# Reshaping a minibinder against a Cu-Zn superoxide dismutase

The surface in question was a stretch of β-sheet on a Cu-Zn superoxide dismutase from Bacillota, with aromatic and sulfur-containing side chains lying among polar and charged ones. A 69-residue minibinder covered it with two helices.

The target: MAFAYCAIKGGPLAPSIRGMVYFTDVPGGCKVCITINGLPPYKPASGNNPPVGPHGFHIHEFGNCNIGDPKDPFKSAGGHWNPTNQPHGNHAGDFPVIFSNNGYSFMCFFTNKFKVKDIIGKSIIIHESPDDYRTQPAGDSGRRLACGVIERV

The starting binder: MTLEEKLLQADEKAQSKIFEHARQNPSVEEERKFAKKTLKGLKKEVKKLIEEDEEERRRRGGRRGRRRR

Co-folded model of the target and the binder:
């Protein structure tokens, strides 16, 4: 049984975000659980402003959470992790969106698309807007609010 | 309990500890340190559970008896 964790830290667009993602190998795949606080309040799309929440949630290719441009942070993490060259909506790292409950969320789900060994050293990104699971390449999920590197003990 | 059930129970306990600590709003560094400490403990427990199961399997294998013609 292998396990990993990812401590999530908010970037300049949402500095209050803090969370933990936990990964455990289970029969046939991996269990993924997240606890997260400090999510911004929901806002519907308005004019040229994209919606805020529910939040896109993905594994990104590179374990590099350098902020870079504070208006478009975490480009260093690369795109969505896509080892099987699938369209977005079927990337191995495409996860259910995170709903905010006054800034708090908790969710667990199962995936058969990876084991813990496959994701060590990659990153988790929490996005501003909901993943539509249809728009290429990233589900129109908006800017990147928070990042963390997936670690093993 | 089976080995699988024991491992899943240990995993759930470790996750619960990590998430309960995280909900107390620690700093990111405190969160990482607590998770790392908790998972080091889980790693030791997992190793122990596996060794105990292997010992039990060796006892069962040794009890099968060896018939020679």
């Amino acid at each position: 049984m292998a396990f990993a964790y990812c401590a999530i830290k908010g970037g300049p667009l949402a500095p209050s975000i803090r969370g933990m993602v936990y990964f455990t190998d289970v029969p046939g795949g991996c269990k993924v659980c997240i606890t997260i606080n400090g999510l911004p309040p929901y806002k519907p799309a308005s004019g040229n402003n994209p919606p805020v929440g529910p939040h896109g949630f993905h594994i990104h290719e590179f374990g590099n959470c350098n902020i870079g441009d504070p208006k478009d942070p975490f480009k260093s993490a690369g795109g969505h992790w896509n080892p099987t060259n699938q369209p977005h909506g079927n990337h191995a790292g495409d996860f259910p969106v995170i709903f905010s409950n006054n800034g708090y969320s908790f969710m667990c789900f199962f995936t058969n698309k990876f084991k813990v060994k496959d994701i060590i050293g990659k990153s988790i990104i929490i996005h501003e807007s909901p993943d539509d699971y249809r728009t290429q390449p990233a589900g129109d999920s908006g800017r990147r609010l928070a990042c963390g590197v997936i670690e093993r003990v | 309990m089976t080995l699988e059930e024991k491992l899943l129970q240990a995993d759930e306990k470790a996750q619960s500890k990590i998430f309960e600590h995280a909900r107390q709003n620690p700093s990111v560094e405190e969160e990482r340190k607590f998770a790392k400490k908790t998972l080091k403990g889980l790693k030791k427990e997992v190793k122990k559970l596996i060794e105990e199961d292997e010992e039990e399997r060796r006892r069962r294998g040794g009890r099968r008896g060896r018939r020679r013609r």

Nothing here was measured at the bench: every structure was predicted, and every effect was judged by computation. Each design was compared with the baseline, the best binder up to that point.

## E12Q

We began in the first helix, where E12Q made computed binding go down. Both glutamate and glutamine only grazed target Lys31. Losing a longer-range attraction to that lysine may have mattered, but direct contacts offered no explanation.

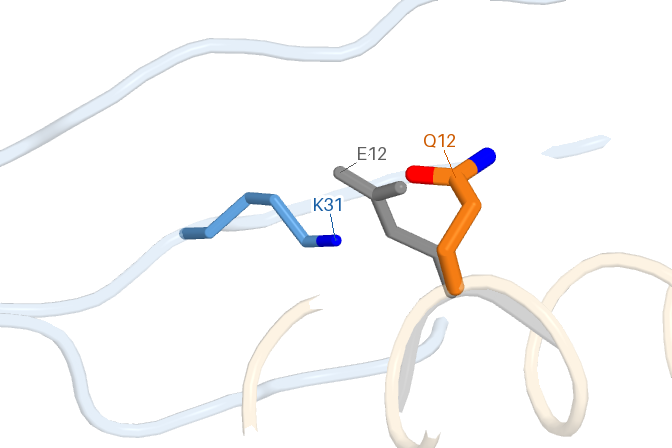
E12Q beside target Lys31, with the old side chain gray, the new one orange and target residues blue. Here and below, any dashes link polar atoms that lie close in one sampled model; some don't hold up in repeat predictions, and the text doesn't count them.

## F19E

F19E came out behind in the prediction. The binder's Phe19 had rested against target Met20, Tyr22, Cys33, Ile34, Thr35 and Phe106, whereas glutamate reached only Phe106. A charged group was probably a poor cover for this largely nonpolar patch. Binder Asp11 also lost its hold on target Tyr22.

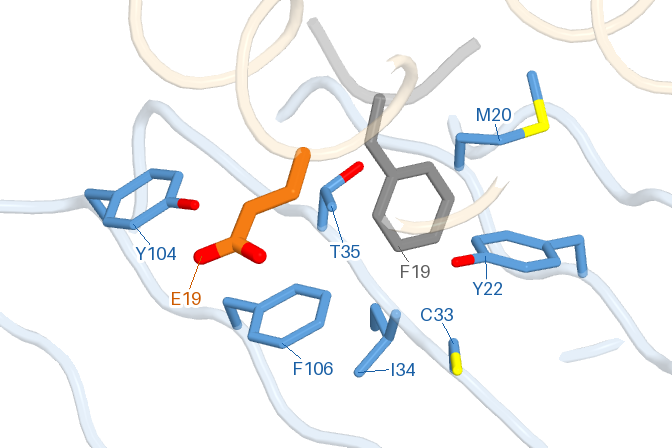
F19E among target Met20, Tyr22, Cys33 and Phe106.

## F19L and K43L

With F19L and K43L together, predicted binding was sharply reduced, and no reliable bound arrangement emerged. Leucine kept position 19 hydrophobic but gave up the broad ring, while binder Lys43 had merely brushed target Val153. The ring seemed the likelier loss, although the swaps were not separated.

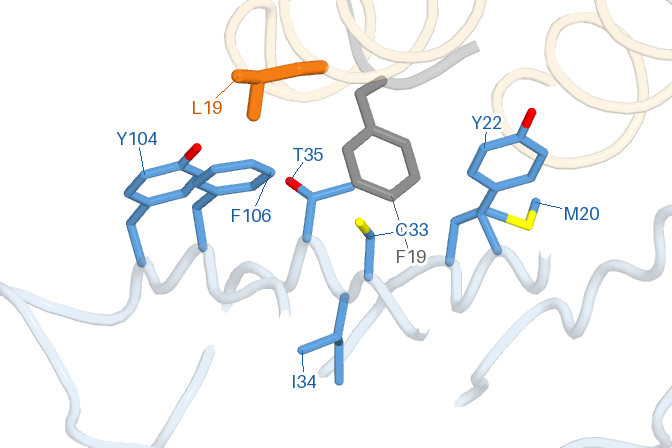
F19L near target Met20, Tyr22, Cys33 and Phe106.

## L42I

In the second helix, L42I was predicted to be harmless, though no better. Isoleucine leaned on target Phe3 just as leucine had, suggesting that either aliphatic shape suited the ring. The baseline kept leucine.

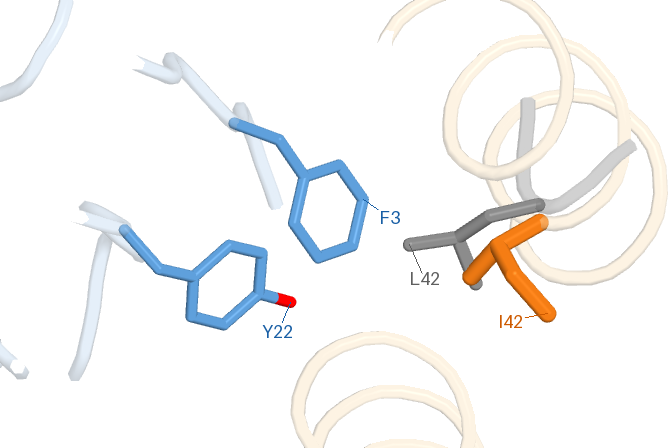
L42I with target Phe3 and Tyr22.

## L42Y

At the same position, L42Y was expected to reduce affinity greatly. The model could not place this binder with confidence. Perhaps the space beside target Phe3 accepted a compact hydrocarbon but not a larger ring with a polar tip.

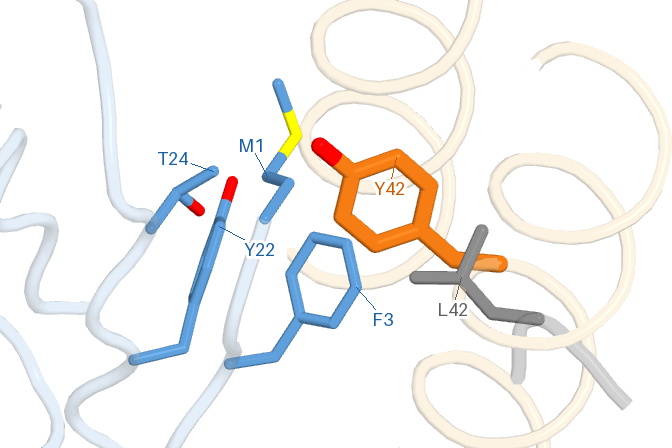
L42Y near target Met1, Phe3, Tyr22 and Thr24.

## A35W and L39N

The pair A35W and L39N came out far behind in the prediction, without a trustworthy complex. Binder Ala35 had sat against target Tyr5 and Met20, and binder Leu39 against target Phe3, Tyr5, Tyr22 and Val153. Tryptophan could have crowded the first site, or asparagine could have left the second poorly covered, or both.

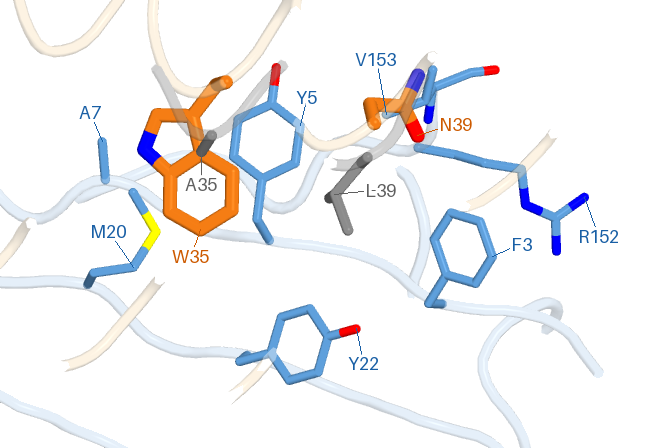
A35W and L39N laid onto the baseline pose, near target Phe3, Tyr5, Met20 and Tyr22.

## R32Y

Computed binding went down steeply with R32Y, and the binder's placement became uncertain. Its Arg32 had lain against target Ala7 and formed a salt bridge with target Glu151. Tyrosine offered packing surface but no positive charge, a plausible reason for the drop.

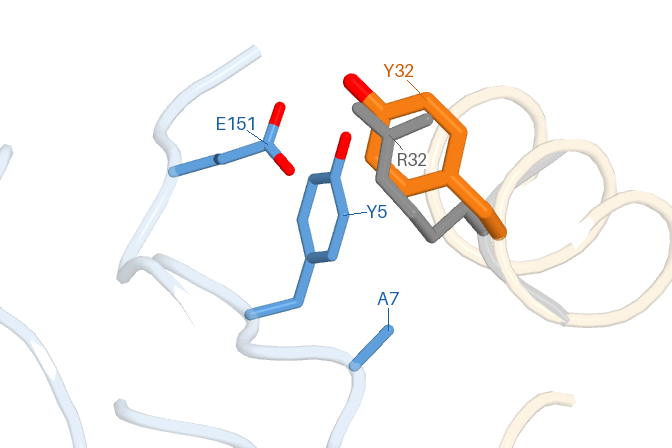
R32Y laid onto the baseline pose, beside target Tyr5, Ala7 and Glu151.

## R23K

R23K left predicted binding unchanged and was not kept. At the end of the first helix, lysine rested on target Tyr104 as arginine had. Either long, positive side chain apparently served against that ring.

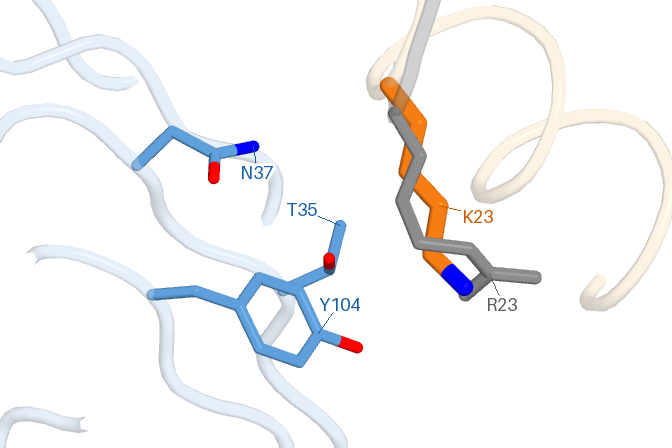
R23K near target Thr35, Asn37 and Tyr104.

## Q15E and F19V

Combining Q15E with F19V was predicted to be harmful. Binder Gln15 had packed against target Tyr22 and Cys33 and hydrogen-bonded to target Lys31. Glutamate formed a salt bridge with that lysine and touched target Phe106, which was also valine's only remaining partner. The new charge pair may not have repaid the lost packing, but neither swap could be blamed alone.

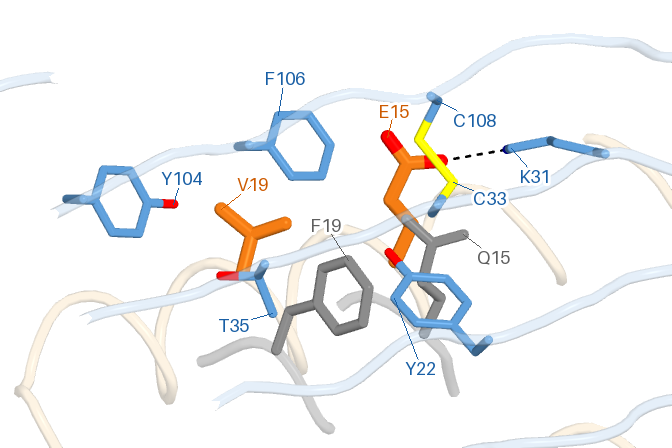
Q15E and F19V among target Tyr22, Lys31, Cys33 and Phe106.

## R32Q

R32Q was expected to reduce affinity substantially, and it yielded no dependable complex. Glutamine is polar and flexible, but shorter than arginine and neutral. Taken with the tyrosine result, this pointed to the salt bridge with target Glu151 as an anchor.

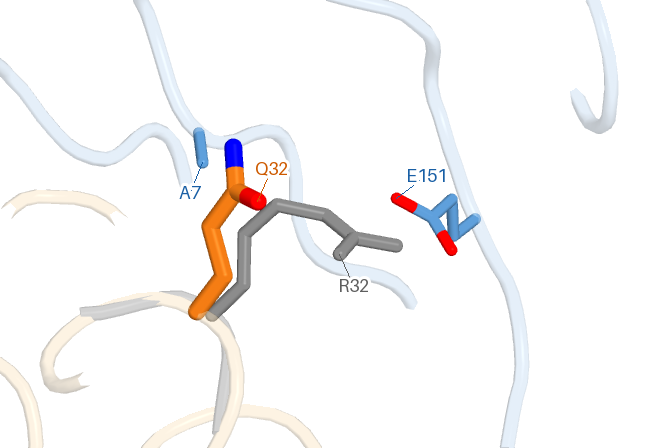
R32Q laid onto the baseline pose, beside target Ala7 and Glu151.

## Q15V

For Q15V, predicted binding was greatly reduced. Valine still touched target Cys33 but no longer reached Tyr22 or Lys31, and binder Phe19 came away from target Met20 and Tyr22. A short, branched residue, which also favors helices less, may have unsettled the packing around it.

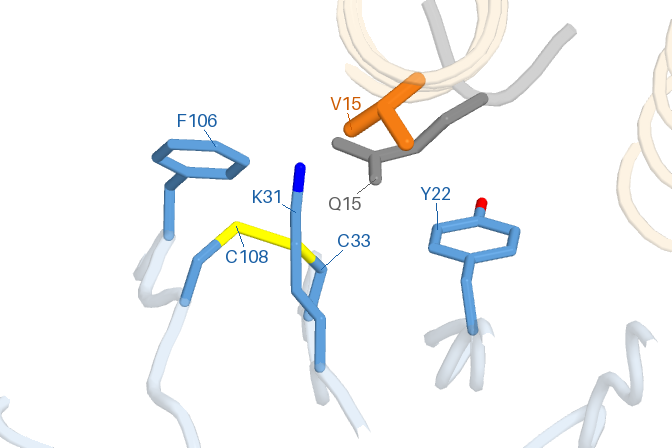
Q15V with target Tyr22, Lys31 and Cys33.

## D11M

D11M came out far behind in the prediction, with no convincing placement on the target. Binder Asp11 had hydrogen-bonded to target Tyr22 and Thr24 while forming a salt bridge with target Lys31. Methionine's nonpolar side chain presumably could not replace that network.

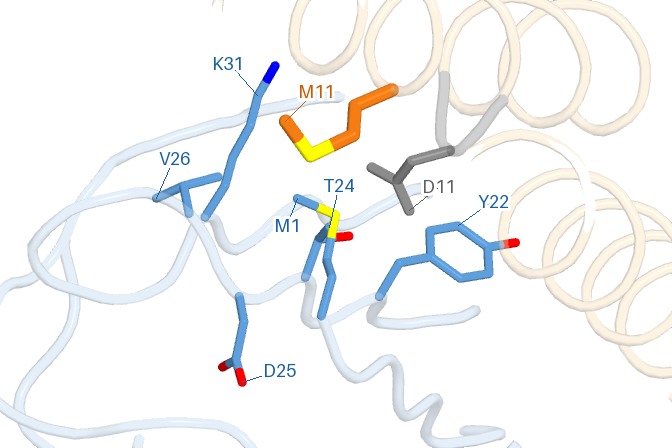
D11M near target Tyr22, Thr24 and Lys31.

## L8A

With L8A, computed binding went up, and this design became the baseline. Binder Leu8 had only skimmed target Met1 and Val26, and alanine made no lasting contact. Elsewhere, binder Lys36 met target Tyr5 and binder Val46 met target Met1. Trimming the leucine may therefore have let the helices settle more closely.

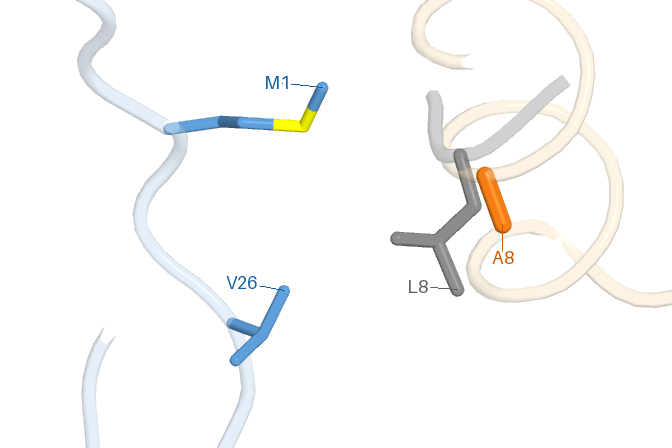
L8A beside target Met1 and Val26.

## Q15K

On the L8A baseline, Q15K was predicted to be harmful. Lysine kept glutamine's contact with target Tyr22, left Cys33 and hydrogen-bonded to Thr24. Meanwhile, binder Asp11 lost its hydrogen bond to target Tyr22. In this setting, lysine may have disturbed the neighboring polar network.

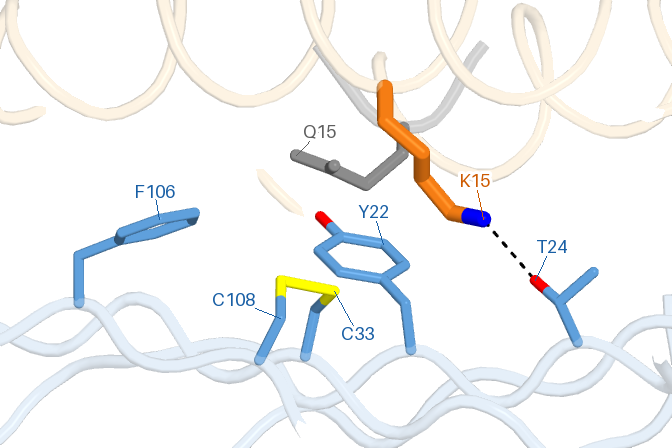
Q15K with target Tyr22, Thr24 and Cys33.

## D11Q

D11Q made computed binding go down sharply. Glutamine still touched target Thr24, but aspartate's hydrogen bonds and its salt bridge to target Lys31 were gone. Binder Phe19 also slipped off target Met20 and Tyr22. Since methionine had fared badly too, the site seemed to need a short, negatively charged side chain.

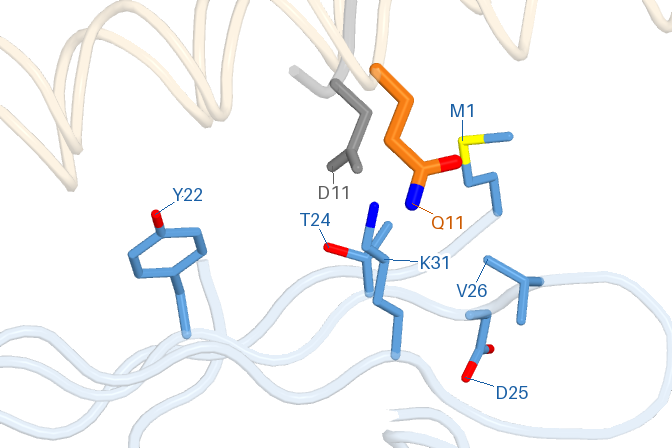
D11Q near target Tyr22, Thr24 and Lys31.

## E31K

Predicted binding was about the same with E31K, so the baseline stood. The binder's Glu31, in the second helix, had rested on target Met20. Lysine added packing on target Ala7 and hydrogen bonds to the backbone of target Ile8 and Gly19. However, binder Pro26 and Val28 lost contact with target Arg18, possibly cancelling those gains.

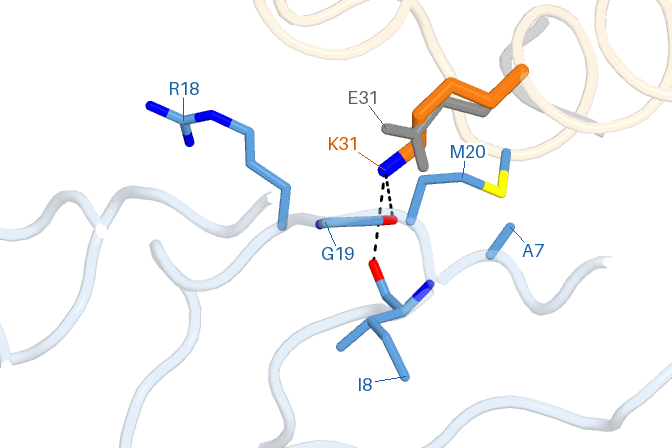
E31K among target Ala7, Ile8, Gly19 and Met20.

## S27D

S27D, in the loop between the helices, was expected to enhance affinity and joined L8A in the baseline. Serine had barely reached target Arg18, and aspartate had no steady partner. Binder Val28 gained target Ala7 while other packing was lost, so the contacts did not explain the result. Aspartate might have stabilized the start of the second helix or attracted the arginine from a distance.

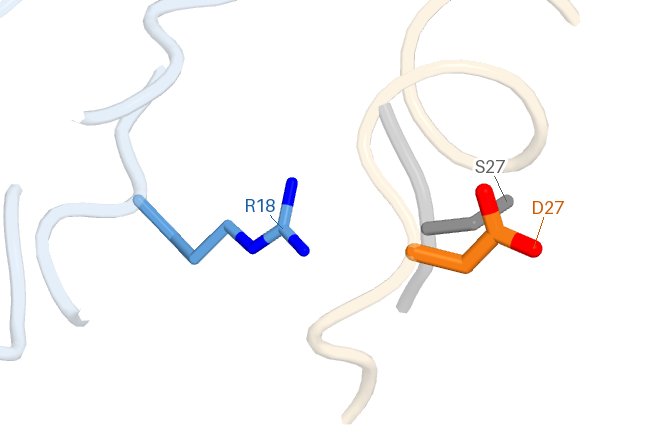
S27D near target Arg18.

## Q15K and E31N

Q15K and E31N together came out ahead in the prediction, and both entered the baseline. Lysine now packed against target Tyr22 and Cys33, as glutamine had, while asparagine, like glutamate, only grazed target Met20. These contacts left the gain unexplained. Q15K had been predicted to hurt earlier, so E31N, the intervening S27D or their combination may have made the difference.

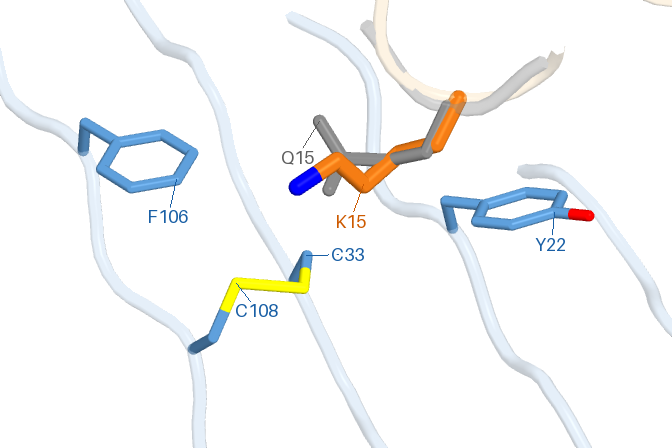
Q15K with target Tyr22, Cys33 and Phe106.

## K43G

K43G made no appreciable difference to computed binding and was not carried forward. Binder Lys43 had lightly touched target Phe3 and Val153, and glycine still brushed Phe3. The lysine side chain apparently contributed little.

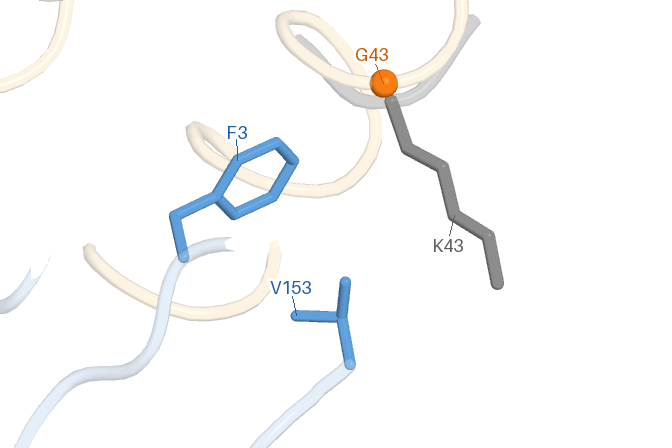
K43G near target Phe3 and Val153.

## L8A, Q15K, S27D and E31N together

The best design carried these four swaps. It came out far ahead of the starting binder in the prediction, with a confidently modelled interface.

Its sequence: MTLEEKLAQADEKAKSKIFEHARQNPDVEENRKFAKKTLKGLKKEVKKLIEEDEEERRRRGGRRGRRRR

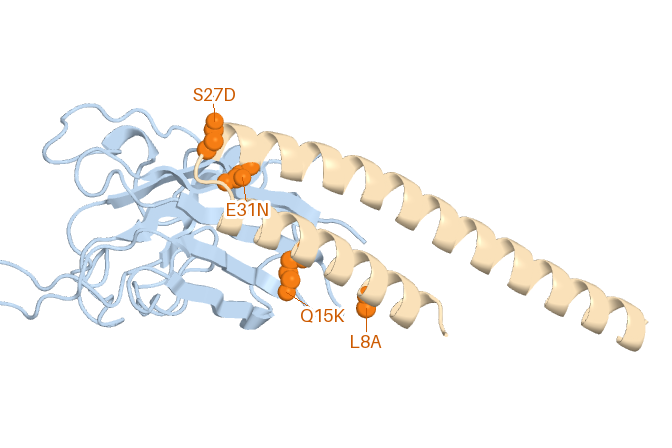
The final complex, with the target pale blue, the binder pale orange and the changed side chains as orange spheres.

## What this target wants from a binder

The predictions favored a broad aromatic side chain at binder position 19, spread over the target patch around Met20, Tyr22, Cys33 and Phe106. They also favored two charged anchors: binder Asp11 facing target Tyr22, Thr24 and Lys31, and binder Arg32 facing target Glu151.

Along the second helix, the models supported small Ala35 and hydrophobic Leu39 over target Tyr5 and its neighbors, although these were only changed together. Binder position 42 accepted leucine or isoleucine against target Phe3, and position 23 accepted arginine or lysine against target Tyr104. Position 15 suited a long side chain reaching target Tyr22 and Cys33, with lysine's value depending on its surroundings.

The computed gains came largely around the edges, with alanine at binder position 8, aspartate at 27 and asparagine at 31 paired with lysine at 15. The predictions argued against neutralizing either anchor or binder Glu12, giving up the ring at 19, shortening 15 to valine, or putting tyrosine at 42.